The target was a radical SAM core domain-containing protein from a Candidatus Woesearchaeota archaeon, possibly just one domain of it. Its site combined an exposed strand edge, neighboring strands and a helix bearing both hydrophobic and acidic side chains.

Target sequence: MKFGVHYAAWIGGEPLVPSARDITLGISERNQKVATIICTNGDFVDEKAADRIASSRSIVPFISIDGLRDLHDKRRGEGSYDNALKAMGRFKERKAMIGYSTTITSENFREVSSERFMDEMVKIAPS

Starting binder, a 64-residue minibinder: DEEYIAFIVVTKEIDEEGDEVYYIDVEIFPSDSPEDPLYKARYYRKNGKLHEDPDSSSKFLKEN

The predicted pose of the binder on its target:
Amino acid sequence: MKFGVHYAAWIGGEPLVPSARDITLGISERNQKVATIICTNGDFVDEKAADRIASSRSIVPFISIDGLRDLHDKRRGEGSYDNALKAMGRFKERKAMIGYSTTITSENFREVSSERFMDEMVKIAPS
Amino acid sequence: DEEYIAFIVVTKEIDEEGDEVYYIDVEIFPSDSPEDPLYKARYYRKNGKLHEDPDSSSKFLKEN
Repeated sequence: MKFGVHYAAWIGGEPLVPSARDITLGISERNQKVATIICTNGDFVDEKAADRIASSRSIVPFISIDGLRDLHDKRRGEGSYDNALKAMGRFKERKAMIGYSTTITSENFREVSSERFMDEMVKIAPS
Repeated sequence: DEEYIAFIVVTKEIDEEGDEVYYIDVEIFPSDSPEDPLYKARYYRKNGKLHEDPDSSSKFLKEN
């Protein structure tokens, strides 16, 4: 049973850019009664960021995945899916819990609502 | 054209019979109103098939 605990989410922007990372993570680390979801494209999840996030019990990173490889890369740029997988691998090595954040539009709705997409999310999860 | 955000969490559990079960928790909300979820459901994968938990909402049921 939890008392007075809710989550906060950083949805807009890229909170792990170096200019914002210390502030964003510091707030969550100082407020351990609130679970913090940090949505990130994964580009700034280097070893130091992964260590810091994984060592916190109050931070859960949500990695942006907007589709299977081809559609994801079309929306976010070539190679972006593989960058997201690299970020997930760094969290998996540290046994950190992650989530996925999917931006849904008319262009990807059919794919991201499919069983095939759900199977992929299970396959790549760092379980 | 409207834009939504899905939060998806995958967890693995061992059921009472010792079998692995993967749960997929989904919450969907408008990108400009994240406090107003439109859809919340739990799915699970067992026996090679994807199932929706009957106690969860499916499609676009609102919790307002």

All structures and binding outcomes here were computed, and none came from an assay. The starting binder, the first working design, paired its first strand with target Y100, T102 and I104 through backbone hydrogen bonds.

The first design changed D to N at position 1, A to N at 6, V to P at 26 and L to I at 50. A6 had hydrogen-bonded to target T102, L50 had rested on target E115, and D1 and V26 had grazed target S106 and M118. With these swaps, the binder was predicted to be far weaker, and no reliable pose emerged. Proline may have disrupted the second strand, though no mutation was isolated.

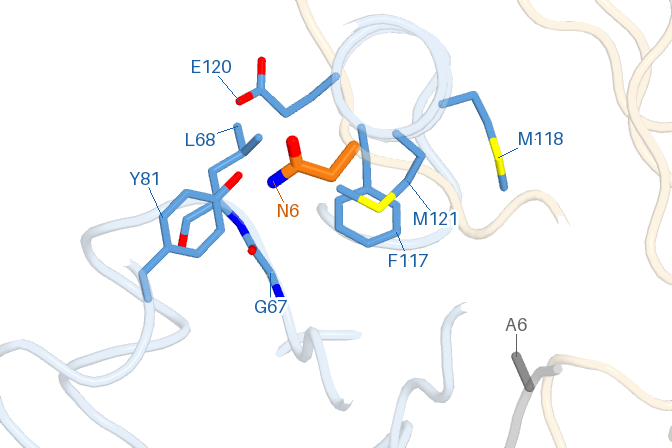
A to N at position 6, overlaid on the earlier pose near target F117, M118 and M121, with the old side chain gray, the new one orange and target residues blue. Dashes in these pictures mark polar contacts in a single prediction; the text goes by what most predictions agree on, which may be fewer bonds.

Next came E to F at position 2, which had brushed target I104 and T105, and R to K at 45, which had formed a salt bridge with target D119. Against the working design, predicted binding was about unchanged. F2 lay against target I104, T105 and S106 and K45 kept the bridge, but contacts lost elsewhere may have offset any gain.

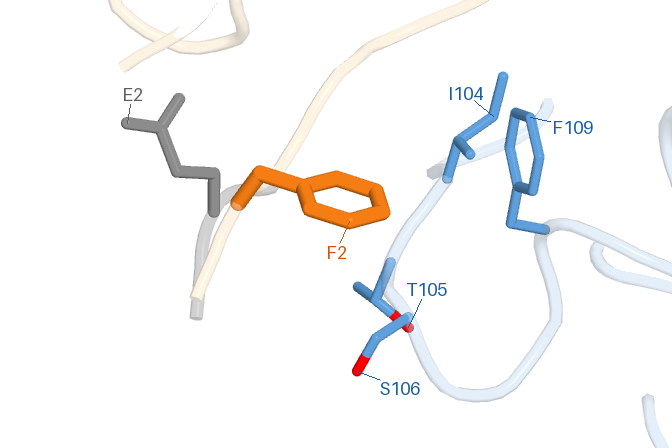
E to F at position 2, beside target I104, T105, S106 and F109.

A to R at position 6, the partner of target T102, was paired with E to Y at 27, which had skimmed target Y7. The modeled complex suggested looser binding. R6 kept its backbone bond and reached target V112, while Y27 found no steady partner. The pose shifted and hydrophobic contacts with target I37, M118 and M121 were lost or rearranged, perhaps to accommodate the long arginine.

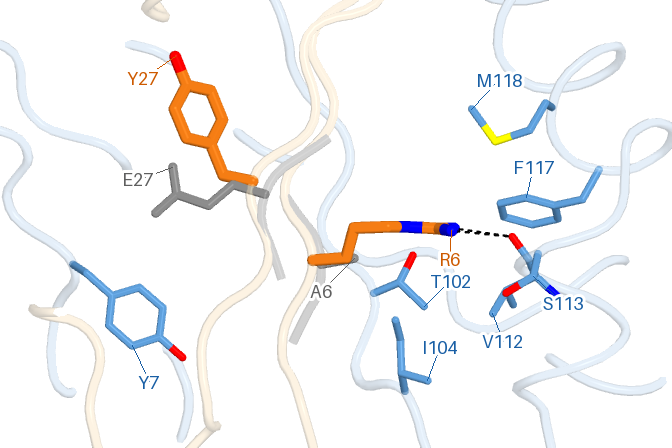
A to R at position 6 and E to Y at 27, with target Y7, T102, I104 and V112.

The next design changed Y to F at position 43, which had no steady contact, and L to W at 50, which had leaned on target E115. The pair was predicted to help binding. F43 met target M118, while W50 covered target E115, M118, D119 and V122 and hydrogen-bonded to D119. An indole offers a broad nonpolar face and an NH donor, which plausibly suited this greasy yet acidic helix. Both mutations entered the working design.

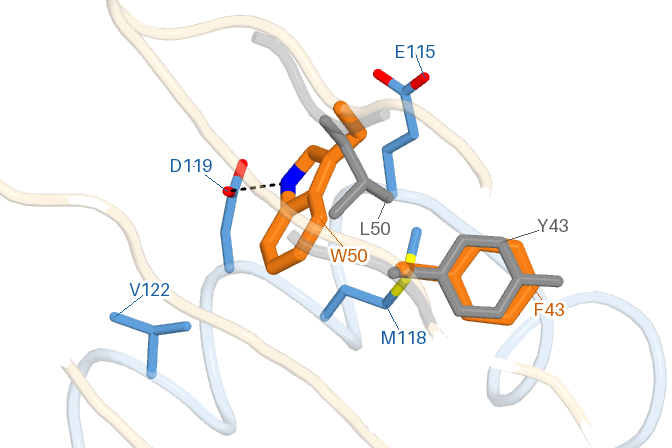
L to W at position 50 and Y to F at 43, against target E115, M118, D119 and V122.

F to L at position 7 came with I to L at 24. F7 had touched target I11, C39, F62 and S101, and I24 had touched target M118. The computed effect was negligible. L7 settled on target I37 and F62 and L24 kept M118, suggesting that either hydrophobic shape would serve.

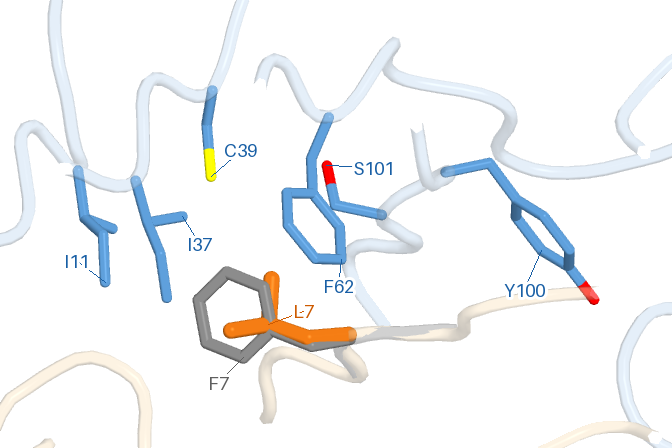
F to L at position 7, among target I11, I37, C39, F62 and S101.

Another design changed P to K at position 30, which had no steady contact, and W to F at 50, which had spanned the target helix. The predicted outcome was a loss of binding. K30 found no partner, and F50 lost target V122 and the hydrogen bond to D119. The smaller, donorless ring was the likelier cause, although removing proline could also have mattered.

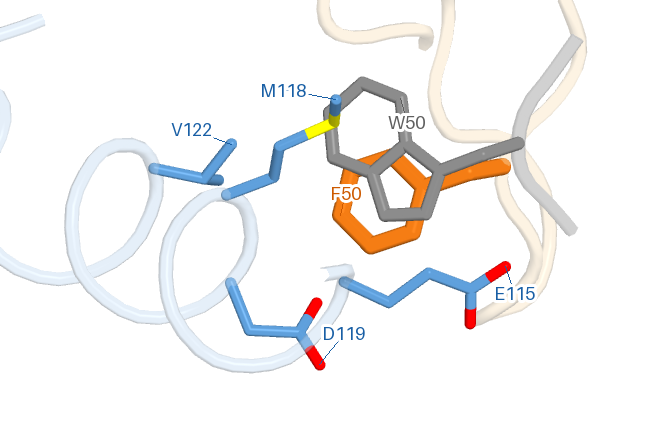
W to F at position 50, facing target E115, M118, D119 and V122.

E to N at position 3, which had rested on target T105, accompanied A to P at 6, the backbone partner of target T102. Swapping these in left a much weaker predicted binder with no trustworthy pose. Proline lacks a backbone NH and fits strands poorly, so it probably broke the pairing.

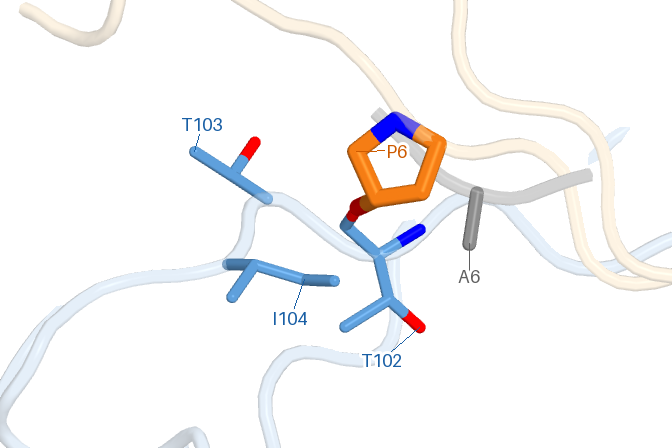
A to P at position 6, alongside target T102, T103 and I104.

A set of loop mutations followed: S to I at position 31, P to L at 34, N to K at 47 and L to F at 61. S31 and P34 had grazed target I11, and the others had no steady contact. Against the working design, this was predicted to be a better binder. L34 now packed against target I11, I31 lightly touched I11 and T103, and K47 and F61 remained unengaged. Better cover of I11 may have helped, but the credit could not be divided. All four were carried forward.

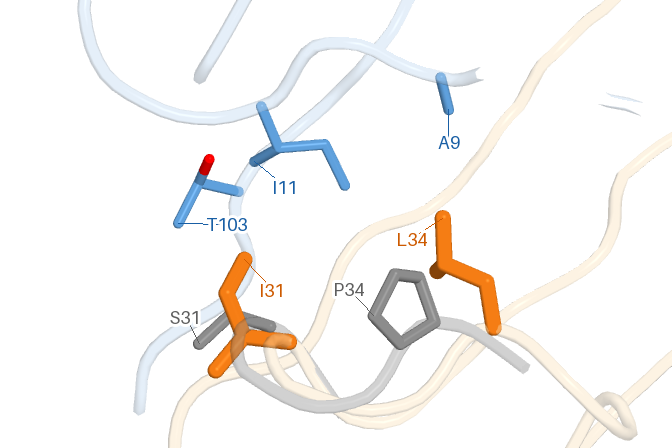
P to L at position 34 and S to I at 31, near target A9, I11 and T103.

F to L at position 7 and I to L at 24 returned, with A to I at 41 and E to Q at 63. F7 had touched target I37, F62 and S101, I24 had touched target M118, and the others had no steady partner. Modeling suggested no real change in binding. Both leucines kept those contacts and I41 and Q63 added none, consistent with a conservative exchange.

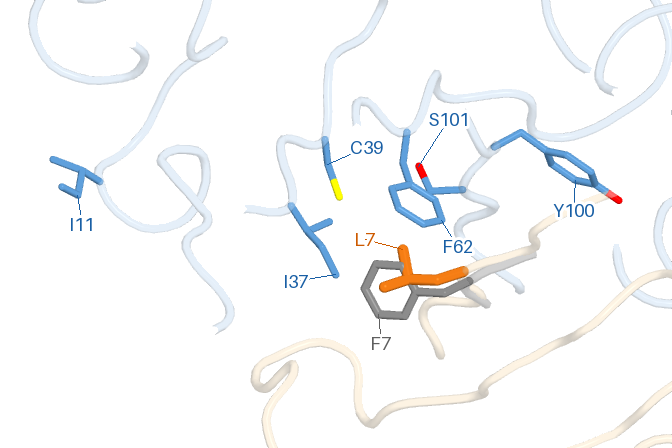
F to L at position 7, beside target I37, F62 and S101.

I to F at position 24, next to target M118, was combined with W to L at 50, which had contacted target E115, M118, D119 and V122. These were predicted to hurt binding badly. F24 reached target M121 and V122, but the binder's V10 lost both, and L50 gave up V122 and the D119 hydrogen bond. Crowding by F24 may have compounded the loss of the indole.

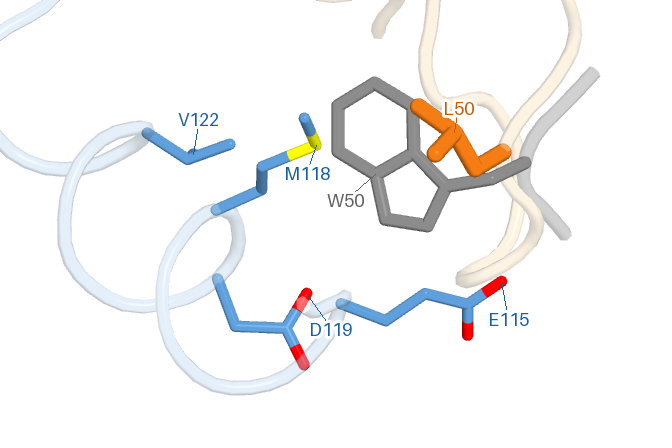
W to L at position 50, opposite target E115, M118, D119 and V122.

The next design changed F to M at position 7, V to I at 10, R to Y at 45 and F to L at 61. F7 had sat by target F62, V10 among target Y100, M121, V122 and A125, and R45 at target D119, while F61 had been unengaged. The computed effect was unfavorable. M7 touched target C39 and F62, I10 added target P126 and S127, and L61 met target F109, but Y45 only brushed D119. Losing the salt bridge was one plausible cause.

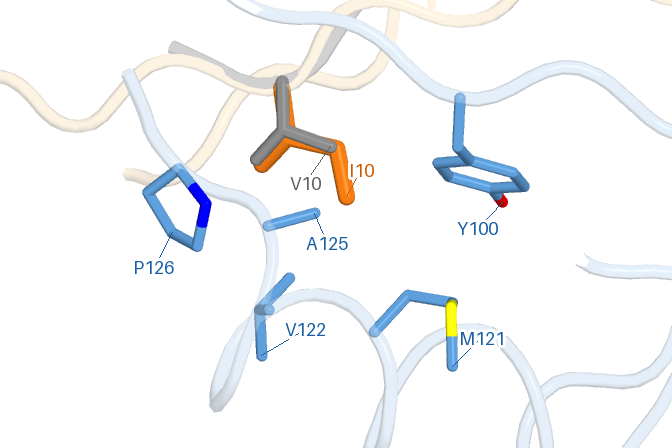
V to I at position 10, amid target Y100, M121, V122, A125 and P126.

V to W at position 10, nestled between target Y100 and the helix, came with E to M at 63, which had no steady contact. The result was a predicted loss of binding. W10 extended to target M88, I98 and G99, and M63 reached target F109, yet the binder's F43 left target M118. The bulky ring may have disturbed the fit despite touching more.

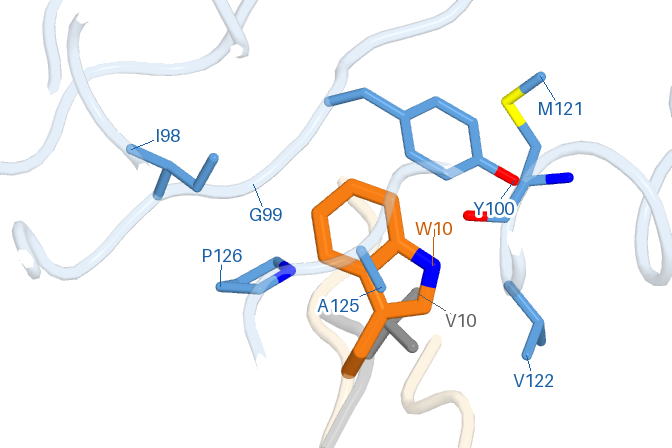
V to W at position 10, with target I98, Y100, M121, V122 and A125.

D to M at position 1 and R to K at 45 replaced a hydrogen-bond partner of target S106 and the salt-bridge partner of target D119. With these in place, the binder was predicted to be weaker. M1 lay along target T105, S106 and F109 without the hydrogen bond, while K45 kept the bridge. Since lysine had appeared in an earlier neutral design, losing the aspartate seemed the likelier cause.

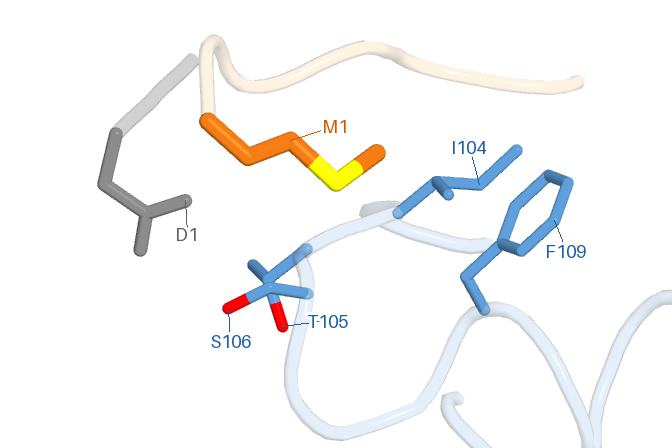
D to M at position 1, near target T105, S106 and F109.

I to M at position 8, which had paired with and leaned on target Y100, accompanied E to Y at the unengaged position 63. Relative to the working design, expected binding stayed level. M8 kept Y100 and added target F117, and Y63 reached target T105, S106 and F109. The added contacts did not explain the flat result.

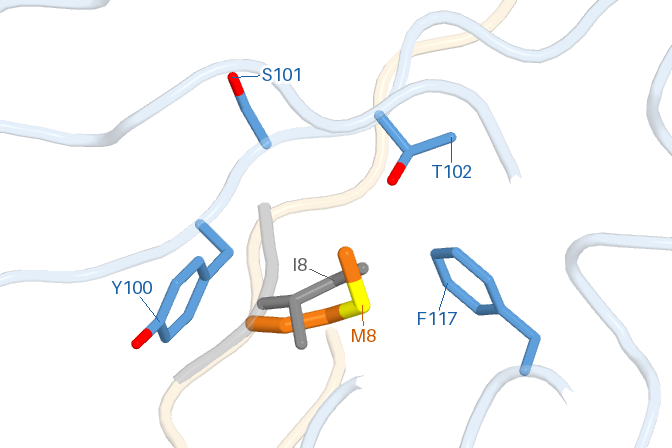
I to M at position 8, beside target Y100 and F117.

E to K at position 3 and V to F at 9 altered residues that had touched target T105 and F62, respectively. The model indicated essentially unaltered binding. K3 kept T105 and F9 spread onto target V60, M97, I98 and G99, perhaps offset by the binder's I28 and L34 losing their contacts.

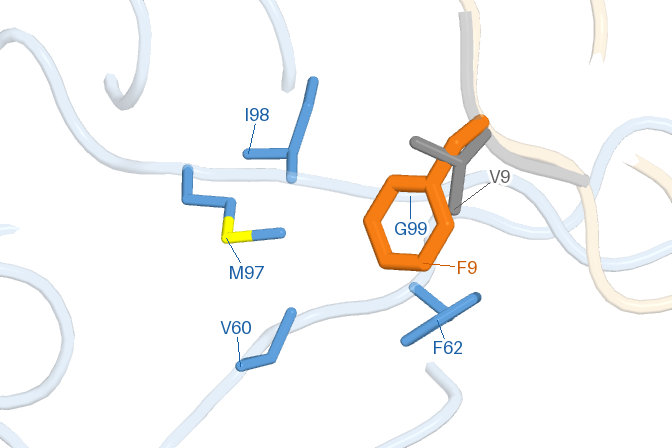
V to F at position 9, against target V60, F62, M97, I98 and G99.

Another design changed F to L at position 7, V to T at 9, A to M at 41 and E to K at 63. F7 and V9 had shared target F62, and the others had no steady contact. The set looked neutral in the prediction. L7 and T9 preserved their predecessors' contacts, while M41 and K63 made none, suggesting tolerant positions.

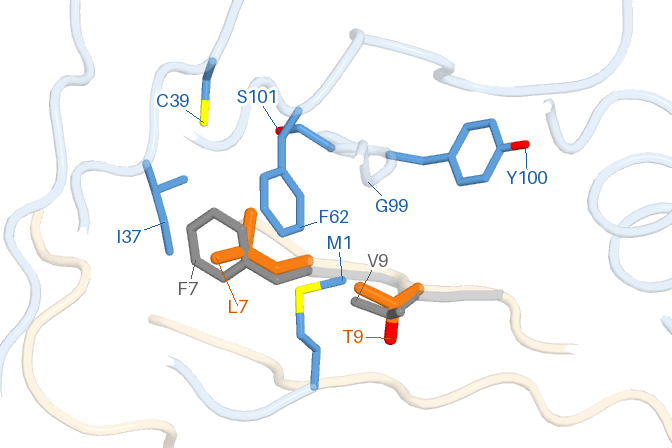
F to L at position 7 and V to T at 9, with target I37, F62 and S101.

R to V at position 45 and W to H at 50 changed both residues that had bonded to target D119. The modeled effect was unfavorable. V45 lost steady contact, and H50 kept target E115 and the D119 hydrogen bond but lost M118 and V122. A donor alone apparently could not stand in for the large ring and the salt bridge together.

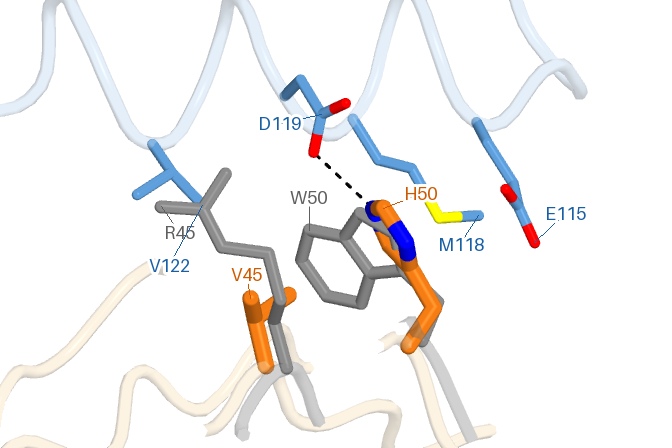
W to H at position 50 and R to V at 45, facing target E115, M118, D119 and V122.

The best design overall carried I31, L34, F43, K47, W50 and F61. It was predicted to bind far better than the start, with a confidently modeled interface.

Final binder: DEEYIAFIVVTKEIDEEGDEVYYIDVEIFPIDSLEDPLYKARFYRKKGKWHEDPDSSSKFFKEN

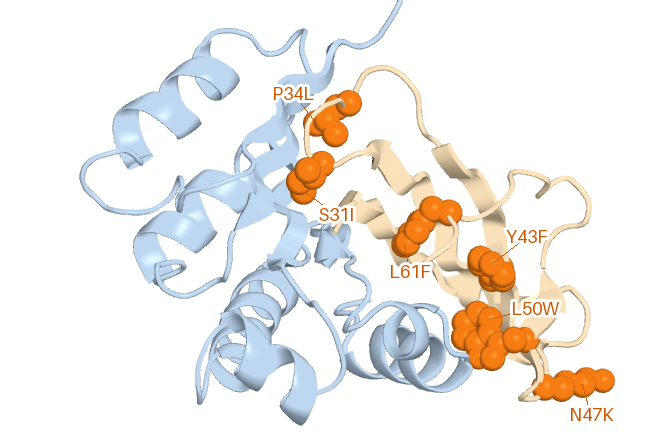
The whole final complex, with the target pale blue, the binder pale orange and the side chains that differ from the start shown as orange spheres.

Taken together, the predictions favored an intact first strand, with binder positions 4, 6 and 8 paired to target I104, T102 and Y100, and alanine at 6. Against the target helix they favored W50 for its breadth and its hydrogen bond to D119, F43 on M118, a positive charge at 45, a compact valine at 10 and isoleucine or leucine at 24. Position 7 accepted phenylalanine or leucine beside target F62, and position 9 tolerated varied sizes. At the margins, the favored design had D1 bonded to target S106 and L34 covering target I11.

The predictions disfavored designs with proline in a strand, a smaller residue at 50, an uncharged residue at 45, or added bulk at 6, 10 or 24, although each of these came with other mutations. Extra contacts alone often brought no predicted gain.